A binder for the DUF4224 domain-containing protein from Nitrosomonas faces a chemically mixed site, where aromatic and methionine side chains lie among both acidic and basic residues. Covering the nonpolar surface can pay by releasing water, but any charge covered along with it loses its hydration and needs a partner in return.

The target sequence is: MSIFLTKEELFEMTERQIPSKQIEWLINRGYKYDVTAGGKVLVLRDYVKMRFGMPVDDKQFNKTEPDFSSL

The starting binder, a nanobody of 124 residues, is: QVQLQESGGGLVQTGGSLRLSCKASGRFSSIKIAAWSRQAPGKQREFVASILFVLDSTYYSGSVKGRFTVSRDNAKETVYLQMNDLKPEDSAVYYCAASLGPVRADDIGEYDYWGRGTQVTVSS

Computed backbone of the complex, before any changes:
Amino acid sequence: MSIFLTKEELFEMTERQIPSKQIEWLINRGYKYDVTAGGKVLVLRDYVKMRFGMPVDDKQFNKTEPDFSSL
Amino acid sequence: QVQLQESGGGLVQTGGSLRLSCKASGRFSSIKIAAWSRQAPGKQREFVASILFVLDSTYYSGSVKGRFTVSRDNAKETVYLQMNDLKPEDSAVYYCAASLGPVRADDIGEYDYWGRGTQVTVSS
Repeated sequence: MSIFLTKEELFEMTERQIPSKQIEWLINRGYKYDVTAGGKVLVLRDYVKMRFGMPVDDKQFNKTEPDFSSL
Repeated sequence: QVQLQESGGGLVQTGGSLRLSCKASGRFSSIKIAAWSRQAPGKQREFVASILFVLDSTYYSGSVKGRFTVSRDNAKETVYLQMNDLKPEDSAVYYCAASLGPVRADDIGEYDYWGRGTQVTVSS
């Protein structure tokens, strides 16, 4: 469905529900992310898989590295 | 601090099944990835299977793919390895491993926490 982690997945990854705390967790561990104008934290699902060396299921996926140079 | 303890090993006939358990004590909710490895006598430790918790994504070595299934149960704070269609070459000490941060799924040397291992012996 979404190319981004769900709210539930983001909570499981960071153990945080507050966006500023999620961002802090991501920064401290070197994860790439983006933030919407409304403050929603975005992390690409396939980026997480690639970070851990997991197989990417989408056969047509051509992304190798997202560019989230923000913050 | 994460402590890992494997159980469920034993002696089984060729073609049989066995389920290994890895009970995590301490900070289970902080684990991001867990893996199983194995080491047979005189061989190097090798990657078997891994599970990325946030997505329940799994990865298997070619030698076990289709026969083994890795899974987890958050309520029991346990990672499992279901082993089916066992072969004598599967005989080894099986180790559970975990990491709280990013490591490559099949890079056994990067995992931070390890159990003591459980022996699996598959008879001919």

Residues are numbered sequentially along each chain, without an antibody numbering scheme. All structures and binding outcomes here are computational predictions, and none has been measured by experiment.

In the starting complex, the binder's Ile33 (CDR1), Leu52 (CDR2) and Ala105 (CDR3) gather around the target's Phe52 and Met54. The binder's Ser30 and Lys32 engage target Glu15, and its framework Arg72 pairs with target Glu12. Each variant is made from, and compared with, the working design, meaning the best one so far.

## Valine at 33

I33V is expected to be a weaker binder than the starting design. Ile33 in CDR1 rests against the target's Phe52 and Met54, and with valine the model cannot place the binder reliably. Valine keeps the branching but is one carbon shorter, so the position probably needs isoleucine's reach. Ile33 stays.

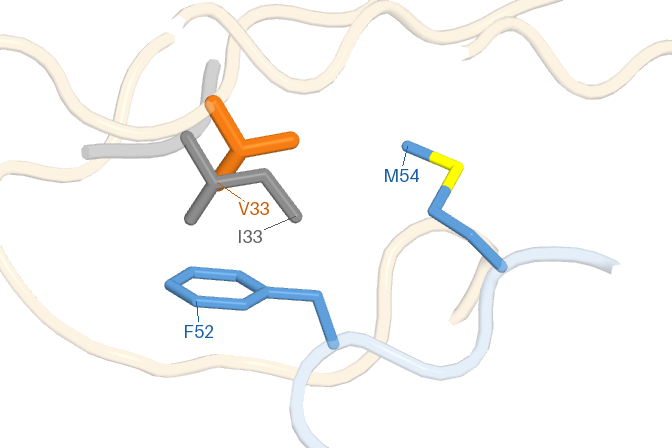
I33V beside target Phe52 and Met54, with the old side chain in gray, the new one in orange and target residues in blue. Throughout, dashed lines are the polar contacts of just the one model drawn; the discussion ignores those that don't recur across predictions.

## Arginine at 29

S29R leaves predicted binding essentially unchanged. The CDR1 serine only grazes the target's Glu12 and Glu15, whereas arginine forms a salt bridge with Glu15. That glutamate already has partners in the binder's Ser30 and Lys32, which may be why another adds little. The substitution is not adopted.

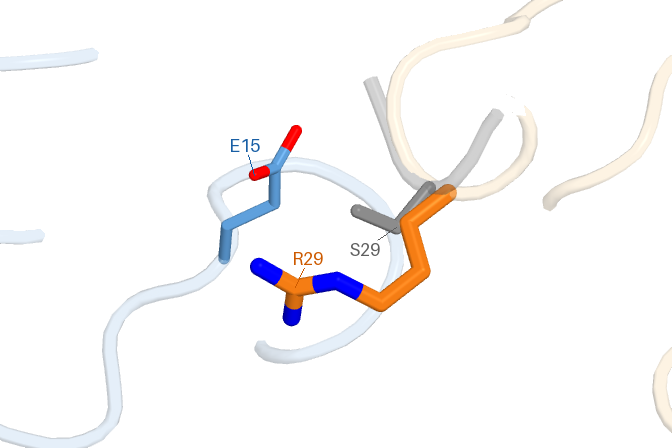
S29R with target Glu15.

## Leucine at 59

Y59L ranks higher and becomes the working design. This CDR2 position leans on the target's Pro55 whether it holds tyrosine or leucine. A compact aliphatic side chain may fit the proline ring more comfortably, although the contacts alone do not explain the gain.

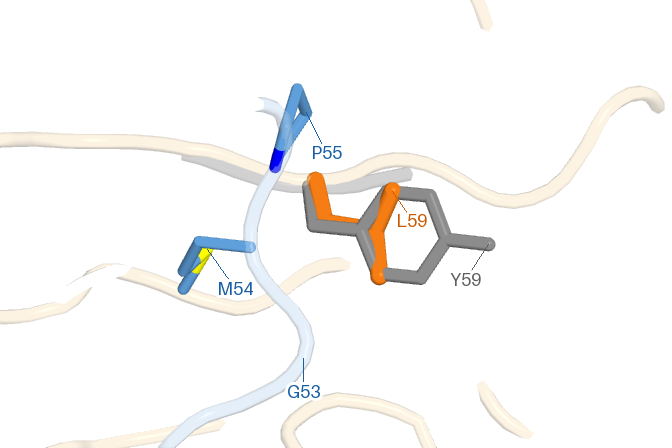
Y59L near target Gly53, Met54 and Pro55.

## Proline at 103

V103P comes out behind in the prediction. Val103 in CDR3 brushes the target's Arg51 and Phe52, and proline retains only the faint contact with Phe52. So little changes at the interface that the cause is uncertain, though proline's restriction of the backbone is a candidate. The working design keeps valine.

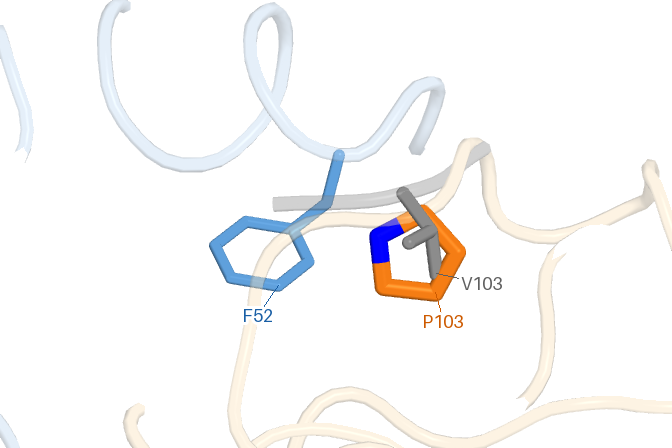
V103P beside target Phe52.

## Tryptophans at 32, 33 and 101

With K32W, I33W and G101W together, predicted binding is far weaker, and no dependable binding arrangement emerges. In the working design, Lys32 forms a salt bridge with target Glu15, hydrogen-bonds to the backbone of Met13 and lies against Trp25 and Phe52. The binder's Ile33 also meets Phe52, with Gly101 of CDR3 just within reach of it. The tryptophans remove a paired charge and probably crowd this ring, but their separate effects are unknown. None is retained.

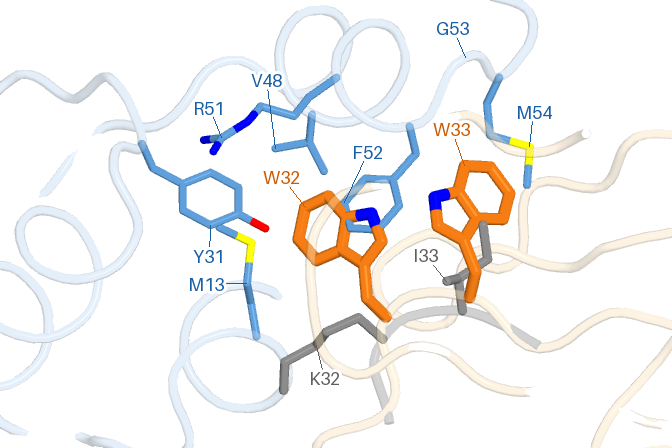
K32W and I33W laid onto the working design's pose, among target residues including Met13, Phe52 and Met54.

## Aspartate at 102

P102D is expected to be a stronger binder and is carried forward. Pro102 in CDR3 offers only nonpolar contact to the target's Tyr31, Arg51 and Phe52. Aspartate stays against both aromatic rings while forming salt bridges with target Arg29 and Arg51 and a hydrogen bond to Tyr31. The backbone of binder Leu100 also gains a hydrogen bond to Arg29, while Lys32 loses contact with target Trp25. The likely reason for the gain is that a carboxylate complements this cluster of positive charges and hydrogen-bond donors.

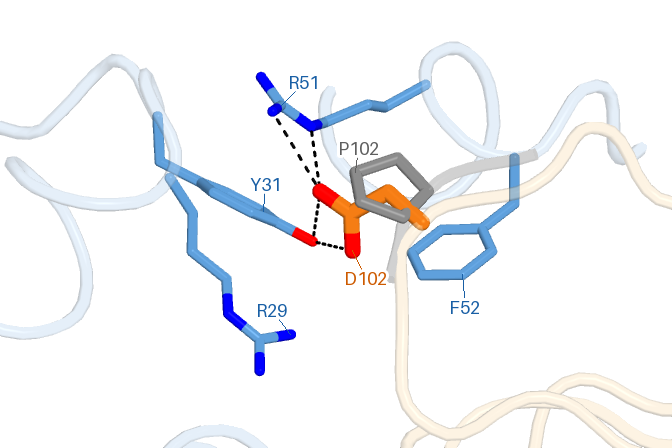
P102D with target Arg29, Tyr31, Arg51 and Phe52.

## Positions 50, 53 and 100

The combination of S50M, F53R and L100D ranks far lower, with no credible placement on the target. Beforehand, Ser50 and Phe53 in CDR2 make only marginal contact with target Met54 and Glu12 respectively, and Leu100 bonds to target Arg29 through its backbone. The new charges look complementary to Glu12 and Arg29, yet proximity does not guarantee a salt bridge. Any of these substitutions could be disturbing the binder's own loops, and all are discarded.

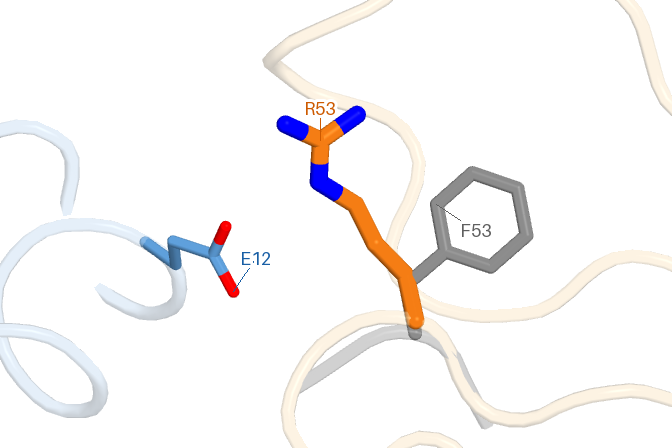
F53R near target Glu12.

## Positions 28, 51 and 103

F28W, I51V and V103P together come out ahead in the prediction, and all three enter the working design. Position 28 in CDR1 has no persistent target contact before or after, while positions 51 and 103 still only skim target Met54 and Phe52. Elsewhere, binder Val54 loses contact with target Met13, and binder Leu55 with Glu9. These contacts do not account for the improvement, and no single substitution can be credited. V103P ranked lower alone on an earlier design, so either its effect depends on context or its companions outweigh it.

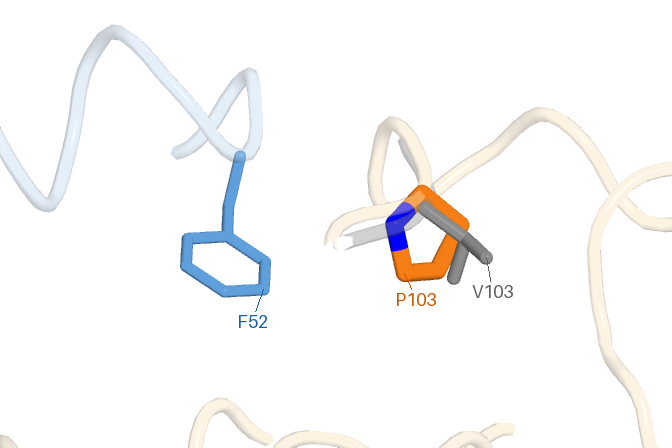
V103P beside target Phe52.

## Positions 29, 52 and 103

A variant carrying S29T, L52R and P103R is much less likely to bind, by the model, which finds no convincing complex. The binder's Ser29 and Pro103 are peripheral, but its Leu52 sits directly against target Phe52 and Met54. Putting a charge on that nonpolar surface is the most plausible cause, although the variant does not isolate it. The working design stands.

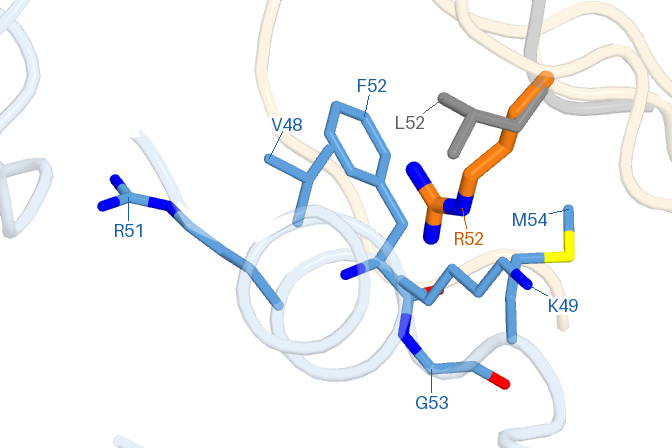
L52R laid onto the working design's pose, near target Lys49, Arg51, Phe52 and Met54.

## Arginine at 54

V54R makes predicted binding far weaker and is rejected. Val54 in CDR2 nestles against the target's Glu9, and with arginine the binder's position becomes uncertain. An acidic neighbor might seem to invite a positive charge, but target Leu5, Met13 and Val48 are also close. The space probably suits a small nonpolar group better than a long, charged one.

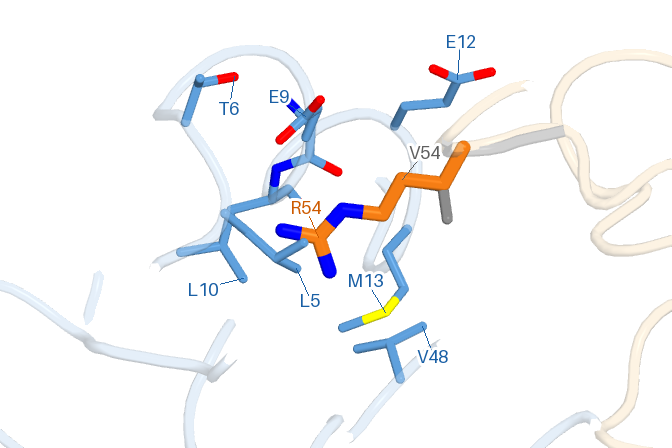
V54R laid onto the working design's pose, among target residues including Leu5, Glu9, Glu12, Met13 and Val48.

## Tyrosine at 53

F53Y ranks lower, so phenylalanine remains. Both rings make only glancing contact with the target's Glu12, and the added hydroxyl gains no hydrogen bond to it. The contacts leave the decline unexplained.

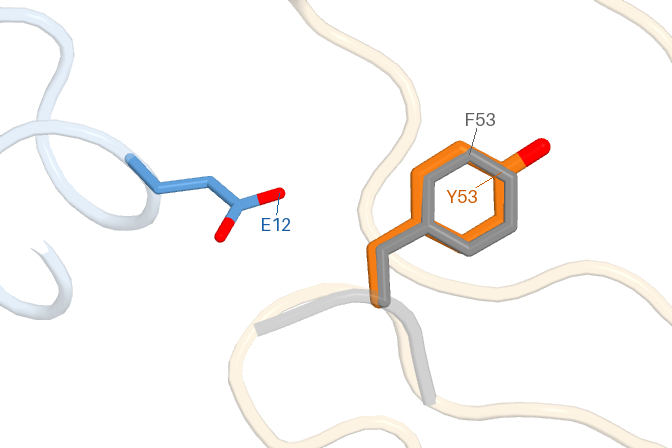
F53Y near target Glu12.

## Positions 32, 33 and 101

K32E, I33H and G101E yield what is expected to be a much weaker binder, without a well-defined complex. In the working design, Lys32 pairs with target Glu15 and donates hydrogen bonds to the backbone of Glu12 and Met13. Glutamate can do neither and would probably repel Glu15. Histidine also makes position 33 more polar beside target Phe52, and position 101 gains a charged side chain where it had none. The blame cannot be divided, and the set is dropped.

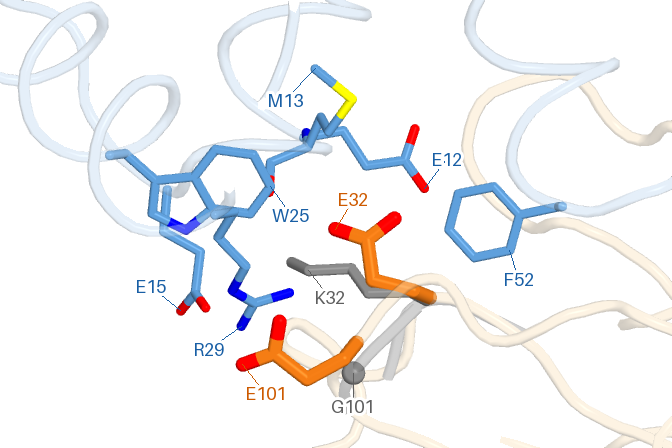
K32E and G101E laid onto the working design's pose, near target Glu12, Met13, Glu15, Arg29 and Phe52.

## Aspartate at 33

I33D falls far behind in the prediction and is not kept. Isoleucine's contact with target Phe52 gives way to a complex the model cannot settle. Aspartate is shorter and charged, and is presumably costly to bury against an aromatic ring. Taken with the valine variant, this suggests that both size and nonpolar character matter here.

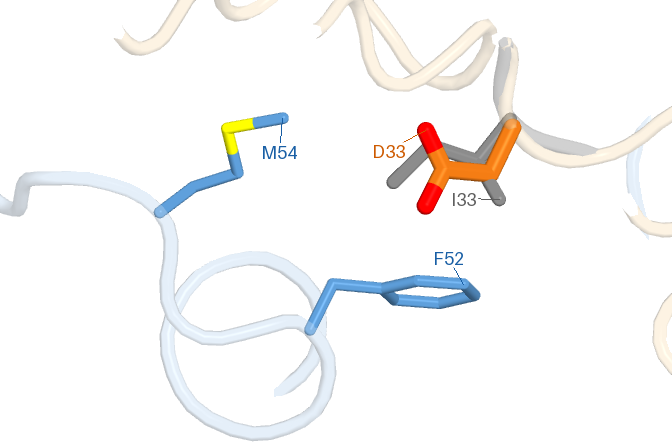
I33D laid onto the working design's pose, beside target Phe52 and Met54.

## Histidine at 58

T58H ranks about level with the working design, which keeps threonine. Either residue at this CDR2 position lies at the fringe of target Met54 and Pro55. The binder's Leu55 picks up contacts with target Leu5 and Glu9, without any evident benefit.

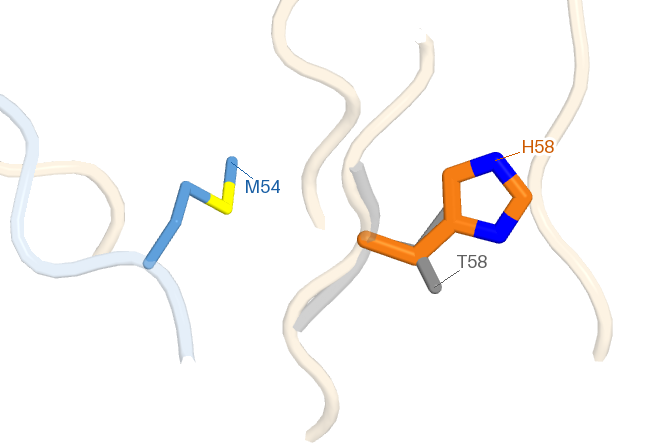
T58H near target Met54.

## Proline at 102

With D102P, which restores the starting residue, predicted binding is far weaker. The salt bridges to target Arg29 and Arg51 disappear, along with the contacts to Tyr31 and the backbone hydrogen bond from binder Leu100 to Arg29. Proline still meets target Phe52, and new contacts of binder Pro103 with Phe52 and Leu55 with Glu9 do not compensate. The reversal supports the inference that this polar network matters, and Asp102 stays.

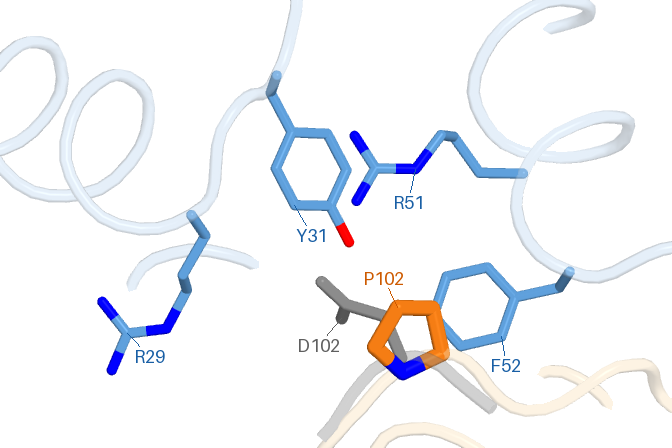
D102P with target Arg29, Tyr31, Arg51 and Phe52.

## Arginine at 29 in a new context

S29R, made on the current working design, again leaves predicted binding about the same. This time arginine forms no salt bridge and merely approaches target Phe11, Glu12 and Glu15, while binder Leu55 regains contact with Glu9. The position appears to tolerate arginine without profiting from it, and serine is retained.

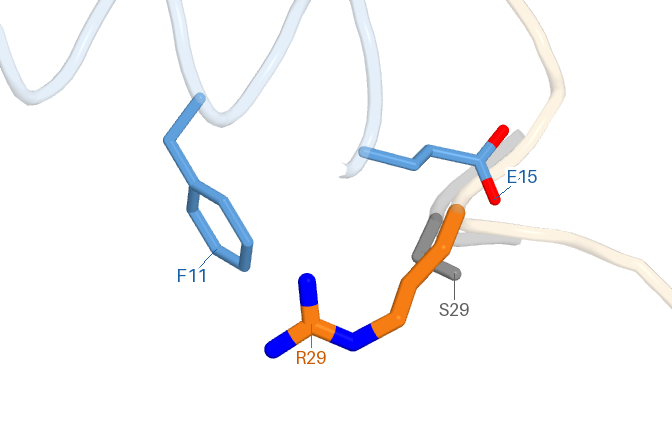
S29R near target Phe11 and Glu15.

## Positions 52, 54 and 58

L52Y, V54N and T58S together rank far lower, and the model loses any clear placement of the binder. Leu52 had covered target Phe52 and Met54, Val54 had rested on target Glu9, and Thr58 was marginal. A bulkier ring at 52 and a polar amide at 54 could each spoil a close nonpolar fit, but their contributions cannot be separated. The variant is set aside.

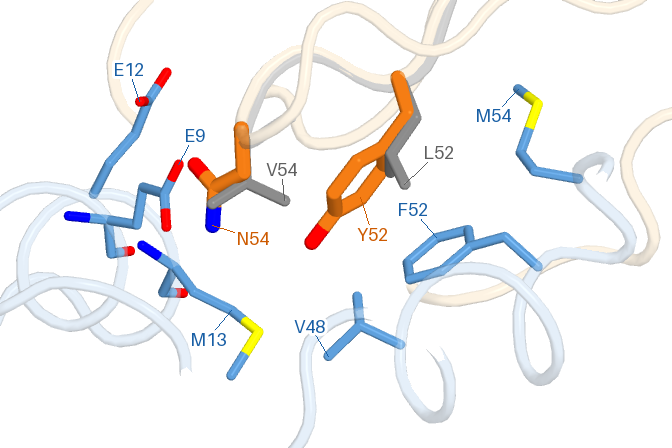
L52Y and V54N laid onto the working design's pose, near target Glu9, Met13, Phe52 and Met54.

## What the target asks of a binder

The best design carries F28W, I51V, Y59L, P102D and V103P. It ranks far higher than the starting design, and its interface is modeled with confidence.

Its sequence is: QVQLQESGGGLVQTGGSLRLSCKASGRWSSIKIAAWSRQAPGKQREFVASVLFVLDSTLYSGSVKGRFTVSRDNAKETVYLQMNDLKPEDSAVYYCAASLGDPRADDIGEYDYWGRGTQVTVSS

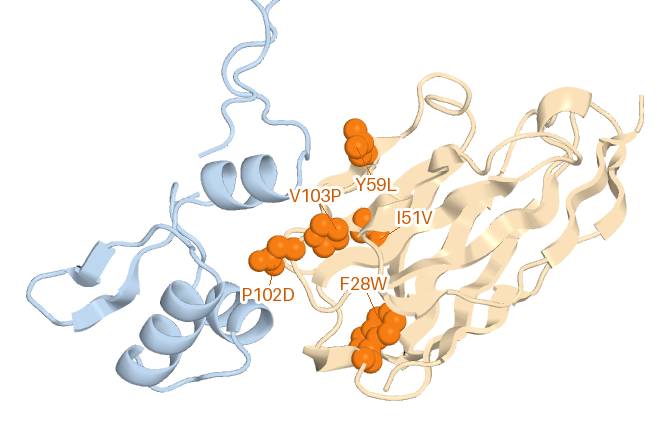
The final complex, with the target in pale blue, the binder in pale orange and the side chains that differ from the start as orange spheres.

The predictions favor a nonpolar center with matched charges around it. The target's Phe52 and Met54 are covered by binder Ile33, Leu52 and Ala105, the last also forming a backbone hydrogen bond with Phe52. Leucine is preferred to tyrosine at binder position 59, beside target Pro55, and small, nonpolar Val54 suits the space by target Glu9. On the basic flank, binder Asp102 is favored for engaging target Arg29, Arg51 and Tyr31. On the acidic flank, binder Ser30 and Lys32 meet Glu15 and Arg72 meets Glu12, although none of these three is tested alone.

The predictions disfavor shortening or charging Ile33, placing arginine at 54, adding a hydroxyl to Phe53 and giving up Asp102. Combined substitutions also caution, less decisively, against replacing Lys32 or Leu52 or filling the space at Gly101. Arginine at 29 and histidine at 58 bring no predicted gain, so a nearby opposite charge or an extra contact is not in itself a reason to expect stronger binding.